# Fitting a nanobody to an acyl carrier protein

The surface covered by this nanobody is a mostly helical patch on an acyl carrier protein from Lachnospiraceae, where hydrophobic side chains lie beside acidic ones. All structures and outcomes here come from computation, and none has been checked by experiment.

Target sequence: MILDDIKEIINETFKINKEIIEMGTPLYNGGLNLNSIQLLELTVSIEEYYEKEFNPDDLTEENFSNVEKLCQLIEEKLL

Starting nanobody: EVQLVESGGGLVQAGGSLRLSCVASGIRPSLLDVAWYRQPPGNERDWVATIIMFLPEYADSVKGRFTVSRDNAKNTLYLQMNSLEPEDTATYYCWDGIRNIWGQGTLVTVSS

Structure prediction before any mutation:
Amino acid sequence: MILDDIKEIINETFKINKEIIEMGTPLYNGGLNLNSIQLLELTVSIEEYYEKEFNPDDLTEENFSNVEKLCQLIEEKLL
Amino acid sequence: EVQLVESGGGLVQAGGSLRLSCVASGIRPSLLDVAWYRQPPGNERDWVATIIMFLPEYADSVKGRFTVSRDNAKNTLYLQMNSLEPEDTATYYCWDGIRNIWGQGTLVTVSS
């Protein structure tokens, strides 16, 4: 469920094909290869989708390393 | 609205260190896209360092000497300046890239 939401958000925000997005897909330094500005755009889009803001201390390199980590962060902090 | 206030500037000898602070106040002053700029006397404002999310970037002229960091609990952006040189003399400004807001600046003077 969260994975499906993230796939849709990424597709709508960056026009990246949902089929290449899997749990292990890196968000930056490979994979989707998002830059820092795109990571911020992704963060804002997620916050708008769930209607809740992240604590900035949770916006870390590890939590944004791949799709699985991002999904875990969302489950733990936004749901 | 958000306001930015820099502090920590002053006179320092070449080779010395200073730590600048930029405190954000106001409604929801998250510092997710923030930067330091500097304006040397008689010159234009030059980019120094940026931190977006968790990713810092630096101008070549300051790499290895300056470090940008953020304390979210205090809504404060920092610039640690080491190995200062006379050419680092400038008014240093912080900038909020999300809101396009500038601080008023803090003067750093590096003497030989």
């Amino acid at each position: 469920m969260i994975l499906d939401d993230i796939k849709e958000i990424i597709n709508e925000t960056f026009k990246i094909n949902k089929e290449i997005i899997e749990m292990g897909t890196p968000l930056y330094n490979g994979g989707l290869n998002l830059n820092s500005i795109q990571l911020l755009e992704l963060t804002v889009s997620i916050e708008e989708y769930y209607e809740k803001e992240f604590n900035p201390d949770d916006l870390t390199e590890e939590n944004f390393s791949n799709v699985e980590k991002l999904c875990q962060l969302i489950e733990e902090k936004l749901l | 609205e958000v306001q930015l206030v820099e502090s920590g500037g002053g006179l320092v000898q070449a080779g010395g260190s200073l730590r600048l602070s930029c405190v954000a106040s106001g409604i929801r002053p998250s510092l997710l896209d923030v930067a330091w700029y500097r304006q040397p006397p008689g010159n234009e404002r030059d980019w120094v360092a940026t931190i977006i999310m968790f990713l810092p970037e630096y101008a070549d002229s300051v790499k290895g000497r300056f470090t940008v960091s953020r304390d979210n609990a205090k809504n404060t952006l920092y610039l640690q300046m080491n190995s200062l040189e006379p050419e680092d003399t400038a008014t240093y400004y912080c900038w909020d890239g999300i809101r396009n807001i500038w601080g008023q600046g803090t003067l750093v003077t590096v003497s030989s």

Residues are numbered sequentially along each chain, not by an antibody scheme. Edits always belong to the binder, and each variant is built from and compared with the best design so far, called the incumbent.

## CDR2 and the hydrophobic patch

Problem: Binder F54, in CDR2, rests against target Y28, T60, E61 and F64. What does F54W do?

Solution: The variant ties with the incumbent in silico and is set aside. Tryptophan reaches target L39 and L59 but gives up Y28, so the larger ring may simply trade one contact for others.

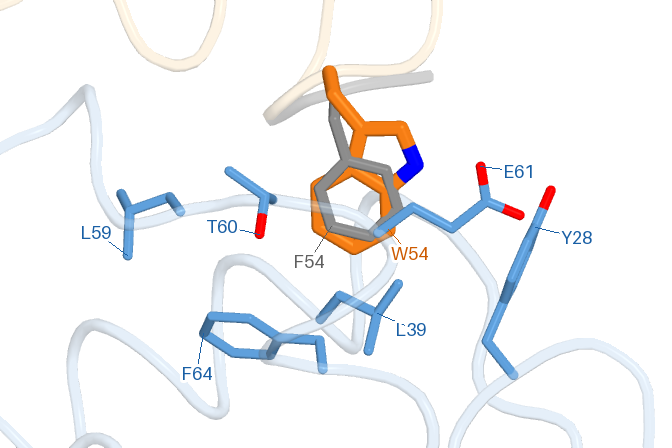
F54W is shown near target Y28, L39, L59 and F64, with the old side chain gray, the new one orange and target residues blue. The close-ups each come from a single predicted structure, whose polar contacts are dashed; the text goes by what most predictions agree on, which may be fewer bonds.

Problem: Binder I52, also in CDR2, touches target S36, I37 and L40. How does I52H fare?

Solution: The predicted loss is large, and no reliable pose emerges. A polar ring is probably a poor match for the aliphatic side chains of target I37 and L40.

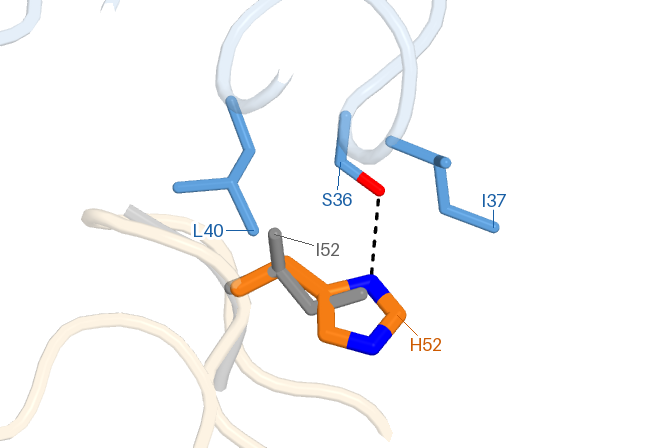
I52H appears beside target S36, I37 and L40.

## CDR1 and its CDR2 neighbours

Problem: Binder S30, in CDR1, makes no lasting contact with the target. What follows from S30R?

Solution: It outperforms in silico and becomes the incumbent. Arginine forms a salt bridge with target E47, lies against target E53 and P56, and hydrogen-bonds to the backbone of target F54. Its length and positive charge appear to suit this acidic edge.

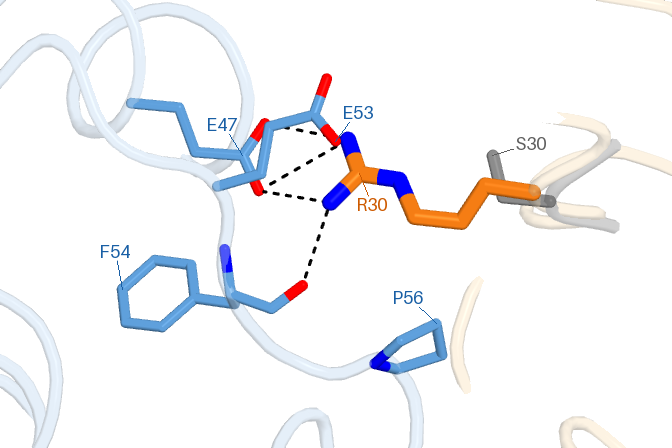
S30R is drawn with target E47, E53, F54 and P56.

Problem: Binder D33 in CDR1 grazes target L40, binder M53 in CDR2 contacts target L39, L40, T43, L59 and F64, and binder F54 sits as before. What comes of combining D33Y, M53L and F54W?

Solution: A predicted gain carries all three forward. Tyrosine covers target I37 and L40, leucine keeps only L39 and L40, and tryptophan spans Y28, L39, L59, T60, E61 and F64. Replacing a charge beside hydrophobic residues plausibly helps, but no single edit can take the credit.

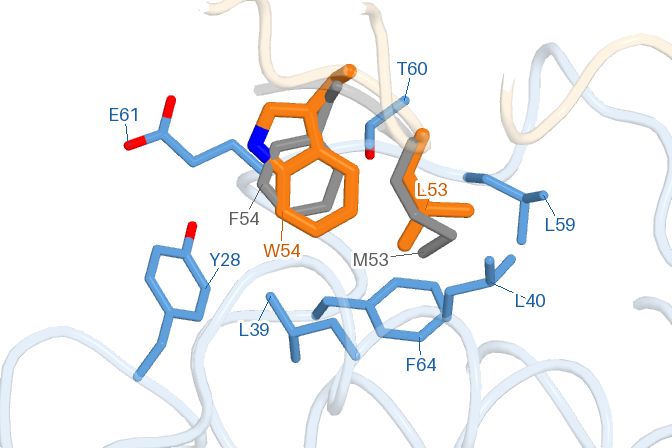
F54W and M53L are shown among target Y28, L39, L40, L59 and F64.

Problem: Binder Y33 and I52 now share target I37 and L40, while binder W54 stretches from target Y28 to F64. How do Y33W, I52M and W54R compare?

Solution: They underperform badly in silico, leaving no dependable pose. Placing arginine's charge on a largely hydrophobic surface is one possible cause, and crowding by the other edits is another.

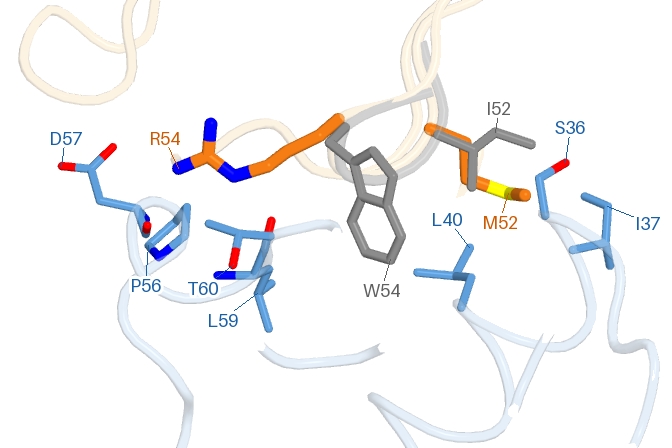
W54R and I52M are laid onto the earlier design's pose, near target I37, L40, D57 and L59.

Problem: Binder R30 pairs with target E47, binder Y33 covers target I37 and L40, and binder L55 in CDR2 touches target S36. What happens with R30S, Y33N and L55F?

Solution: The result is a large predicted loss. Serine forfeits the salt bridge and backbone hydrogen bond, and asparagine misses target I37. Phenylalanine adds target Y28 and L39, apparently without making up the difference.

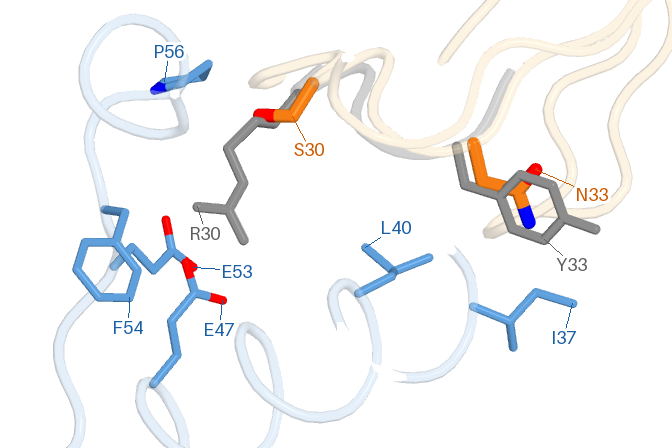
R30S and Y33N appear with target I37, L40, E47 and P56.

Problem: Binder R30 holds the acidic edge, while binder I52 and W54 lie on the hydrophobic patch. Where do R30Y, I52L and W54M lead?

Solution: This variant falls far below the incumbent in silico and cannot be placed with confidence. Removing a charge and a broad ring together may weaken two anchors at once.

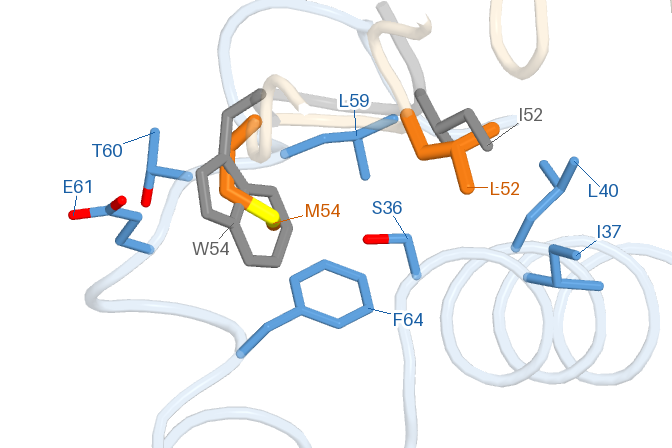
W54M and I52L are drawn near target I37, L40, L59 and F64.

Problem: Binder R30 engages target E47, E53, F54 and P56. What does R30Y do alone?

Solution: It underperforms in silico, though less severely than the previous combination. Of those partners, tyrosine keeps only target P56. A neutral ring can lie against proline but cannot form a salt bridge, which likely contributes to the loss.

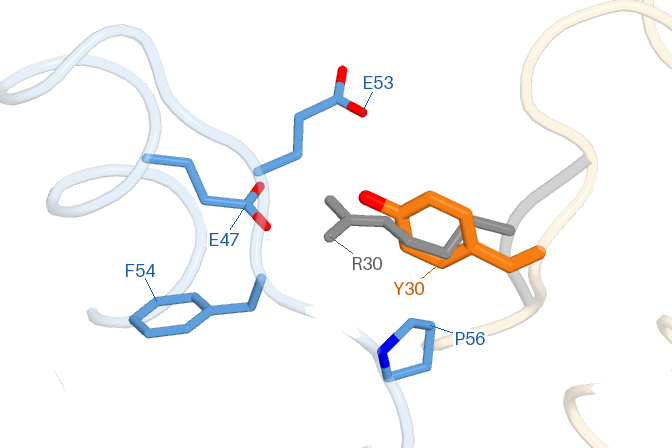
R30Y is shown beside target E47, E53, F54 and P56.

## Around target I37, L39 and L40

Problem: Binder Y33 and I52 meet target I37 and L40, and binder L53 meets target L39 and L40. What is the effect of Y33E, I52L and L53I?

Solution: A steep predicted loss follows. Leucine retains the partners of binder I52, and the new isoleucine adds target L59, but glutamate only brushes target L40. A carboxylate beside this hydrophobic surface is a reasonable suspect, although altered branching could matter too.

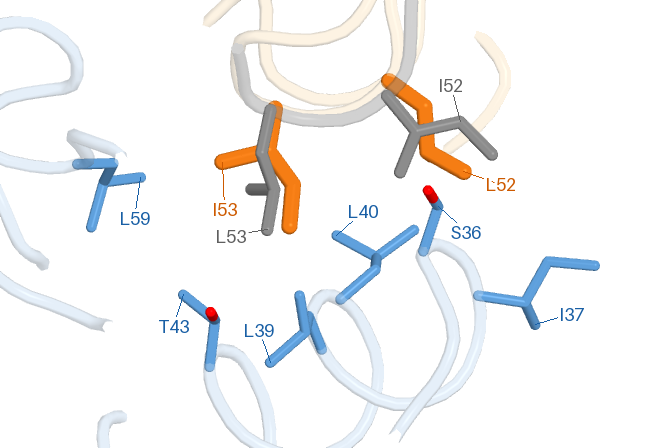
L53I and I52L appear among target I37, L39, L40 and L59.

Problem: Binder I52 and W54 cover the hydrophobic patch, and binder E57 in CDR2 skims target S36. How do I52D, W54K and E57L fare?

Solution: The variant underperforms by a wide margin in silico, with no trustworthy pose. Burying aspartate and lysine would mean stripping water from charged groups, probably for little return here.

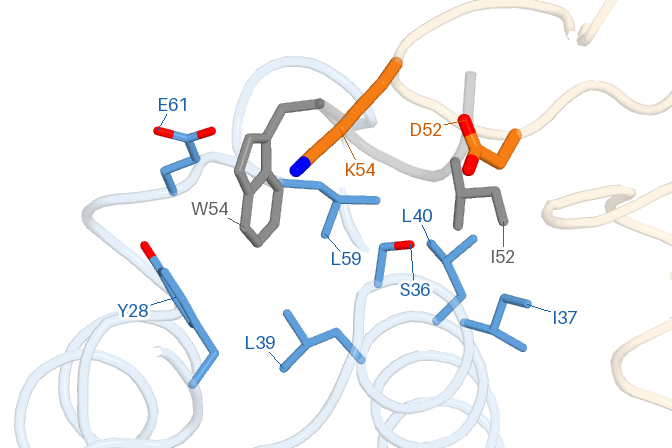
W54K and I52D are shown with target Y28, I37, L40 and E61.

Problem: Binder L53 leans on target L39 and L40. What does L53V change?

Solution: The predicted loss is large. Valine touches target L40 and L59 but misses L39. Elsewhere, binder R30 loses its backbone hydrogen bond and binder W54 loses target L59, suggesting that the shorter, beta-branched side chain shifts how the loops sit.

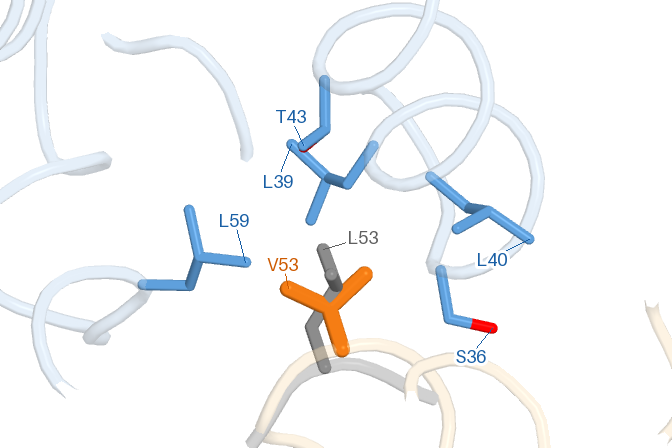
L53V is drawn beside target L39, L40, T43 and L59.

Problem: Binder R30 bridges to target E47, binder Y33 covers target I37 and L40, and binder P56 in CDR2 has no stable partner. What results from R30S, Y33N and P56T?

Solution: Together they underperform in silico. Neither serine nor threonine holds a contact, and asparagine keeps only target L40. The missing CDR1 interactions seem the likeliest explanation.

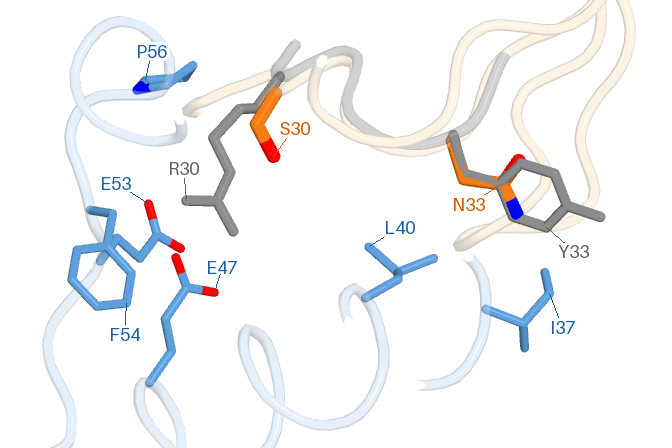
R30S and Y33N are shown near target I37, L40, E47 and E53.

Problem: Binder Y33 lies across target I37 and L40. How does Y33L compare?

Solution: It brings a predicted loss. Leucine reaches only target L40, and the backbone hydrogen bond from binder R30 disappears. Hydrophobic character alone seems insufficient without tyrosine's reach.

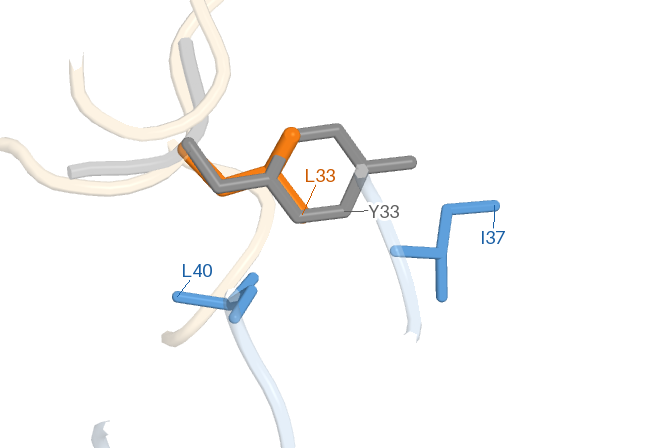
Y33L appears next to target I37 and L40.

## CDR3 and the surrounding loops

Problem: In CDR1, binder R28 forms a salt bridge with target E53, while binder V34 has no steady partner. Binder I98, in CDR3, grazes target L40. What do R28G, V34M and I98M do?

Solution: The variant outperforms in silico and takes over as incumbent. Binder M98 settles against target L40, while binder G28 and M34 make no lasting contact. The old salt bridge goes, but binder R30 now pairs with both target E47 and E53. Better packing or a changed loop shape may contribute, though the edits are not tested separately.

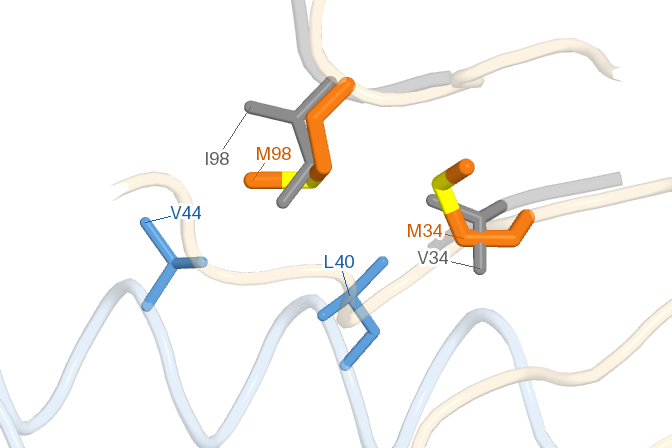
I98M and V34M are drawn with target L40 and V44.

Problem: Binder R30 pairs with target E47 and E53, binder L55 touches target S36, and binder M98 meets target L40. What follows from R30N, L55H and M98L?

Solution: The prediction is a loss. Asparagine holds no contact, and histidine and leucine only skim their partners. The lost salt bridges probably matter, alongside the looser packing.

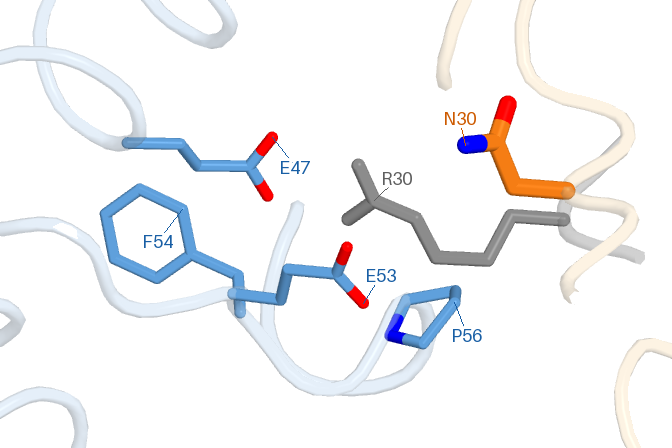
R30N is shown beside target E47, E53, F54 and P56.

Problem: Binder P56 in CDR2 and N100 in CDR3 lack stable contacts, and binder E57 only brushes target S36. How do P56T, E57D and N100E fare?

Solution: The variant comes out about level in silico, so the incumbent stays. None of the new side chains engages the target steadily, which may be why the edits are tolerated.

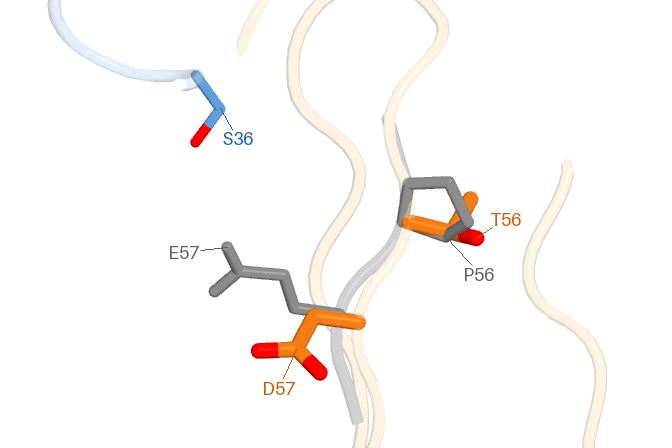
E57D and P56T appear with target S36.

Problem: Binder Y33 covers target I37 and L40, binder W54 spans the surface from target Y28 to F64, and binder M98 rests on target L40. What comes of Y33F, W54L and M98N?

Solution: They produce a large predicted loss. Leucine retains only target E61 and F64, while phenylalanine and asparagine scarcely reach target L40. Binder L53 picks up target T43, but thinner packing elsewhere appears to outweigh that.

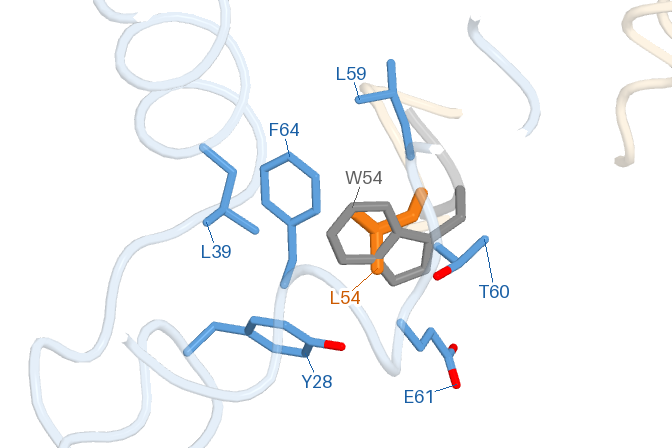
W54L is drawn among target Y28, L39, L59, E61 and F64.

Problem: Binder Y33, L53 and M98 surround target L40, with the tyrosine also on target I37 and the leucine on target L39. What happens with Y33F, L53Y and M98F?

Solution: The variant strongly underperforms in silico. All three rings touch target L40, and binder Y53 adds target T43 and L59, but none of them reaches target I37 or L39. Binder L32 also loses target L40, and binder R30 loses target P56, so the added bulk may crowd the interface.

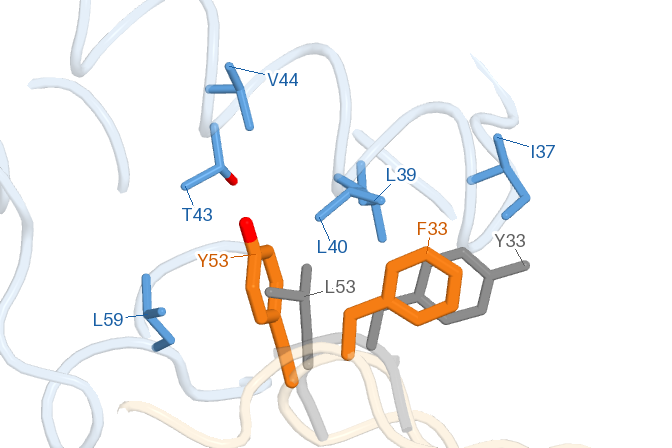
L53Y and Y33F are shown near target I37, L39, L40, T43 and L59.

## The whole interface

The best design is the variant that introduces R28G, V34M and I98M, with S30R, D33Y, M53L and F54W carried forward. It far outperforms the starting nanobody in silico, and its interface is predicted with confidence.

Final sequence: EVQLVESGGGLVQAGGSLRLSCVASGIGPRLLYMAWYRQPPGNERDWVATIILWLPEYADSVKGRFTVSRDNAKNTLYLQMNSLEPEDTATYYCWDGMRNIWGQGTLVTVSS

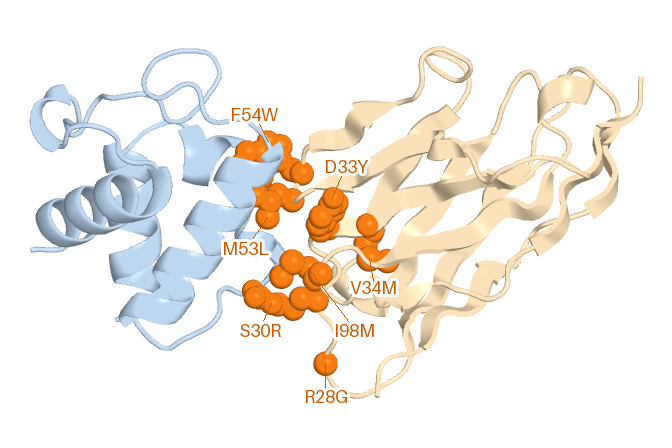
The final complex shows the target in pale blue and the binder in pale orange, with side chains that differ from the start as orange spheres.

The predictions favor a closely fitted hydrophobic centre with a positive charge at its edge. Binder position 30 calls for arginine, which reaches target E47, E53 and the backbone of target F54. Tyrosine at binder 33 and isoleucine at 52 cover target I37 and L40. Leucine at binder 53 fits target L39 and L40, and a broad aromatic at 54, tryptophan or the original phenylalanine, extends to target Y28 and F64. In supporting roles, binder L32 and M98 flank target L40, binder L55 touches target S36, and the binder's framework N72 hydrogen-bonds to target D57.

The predictions disfavor replacing binder R30 with a neutral residue, as well as histidine at 52, valine at 53 and leucine at 33. Charges on the hydrophobic patch and extra rings around target L40 also look unfavorable, though that evidence comes from combined edits. Binder positions 56, 57 and 100 appear to leave more room for change.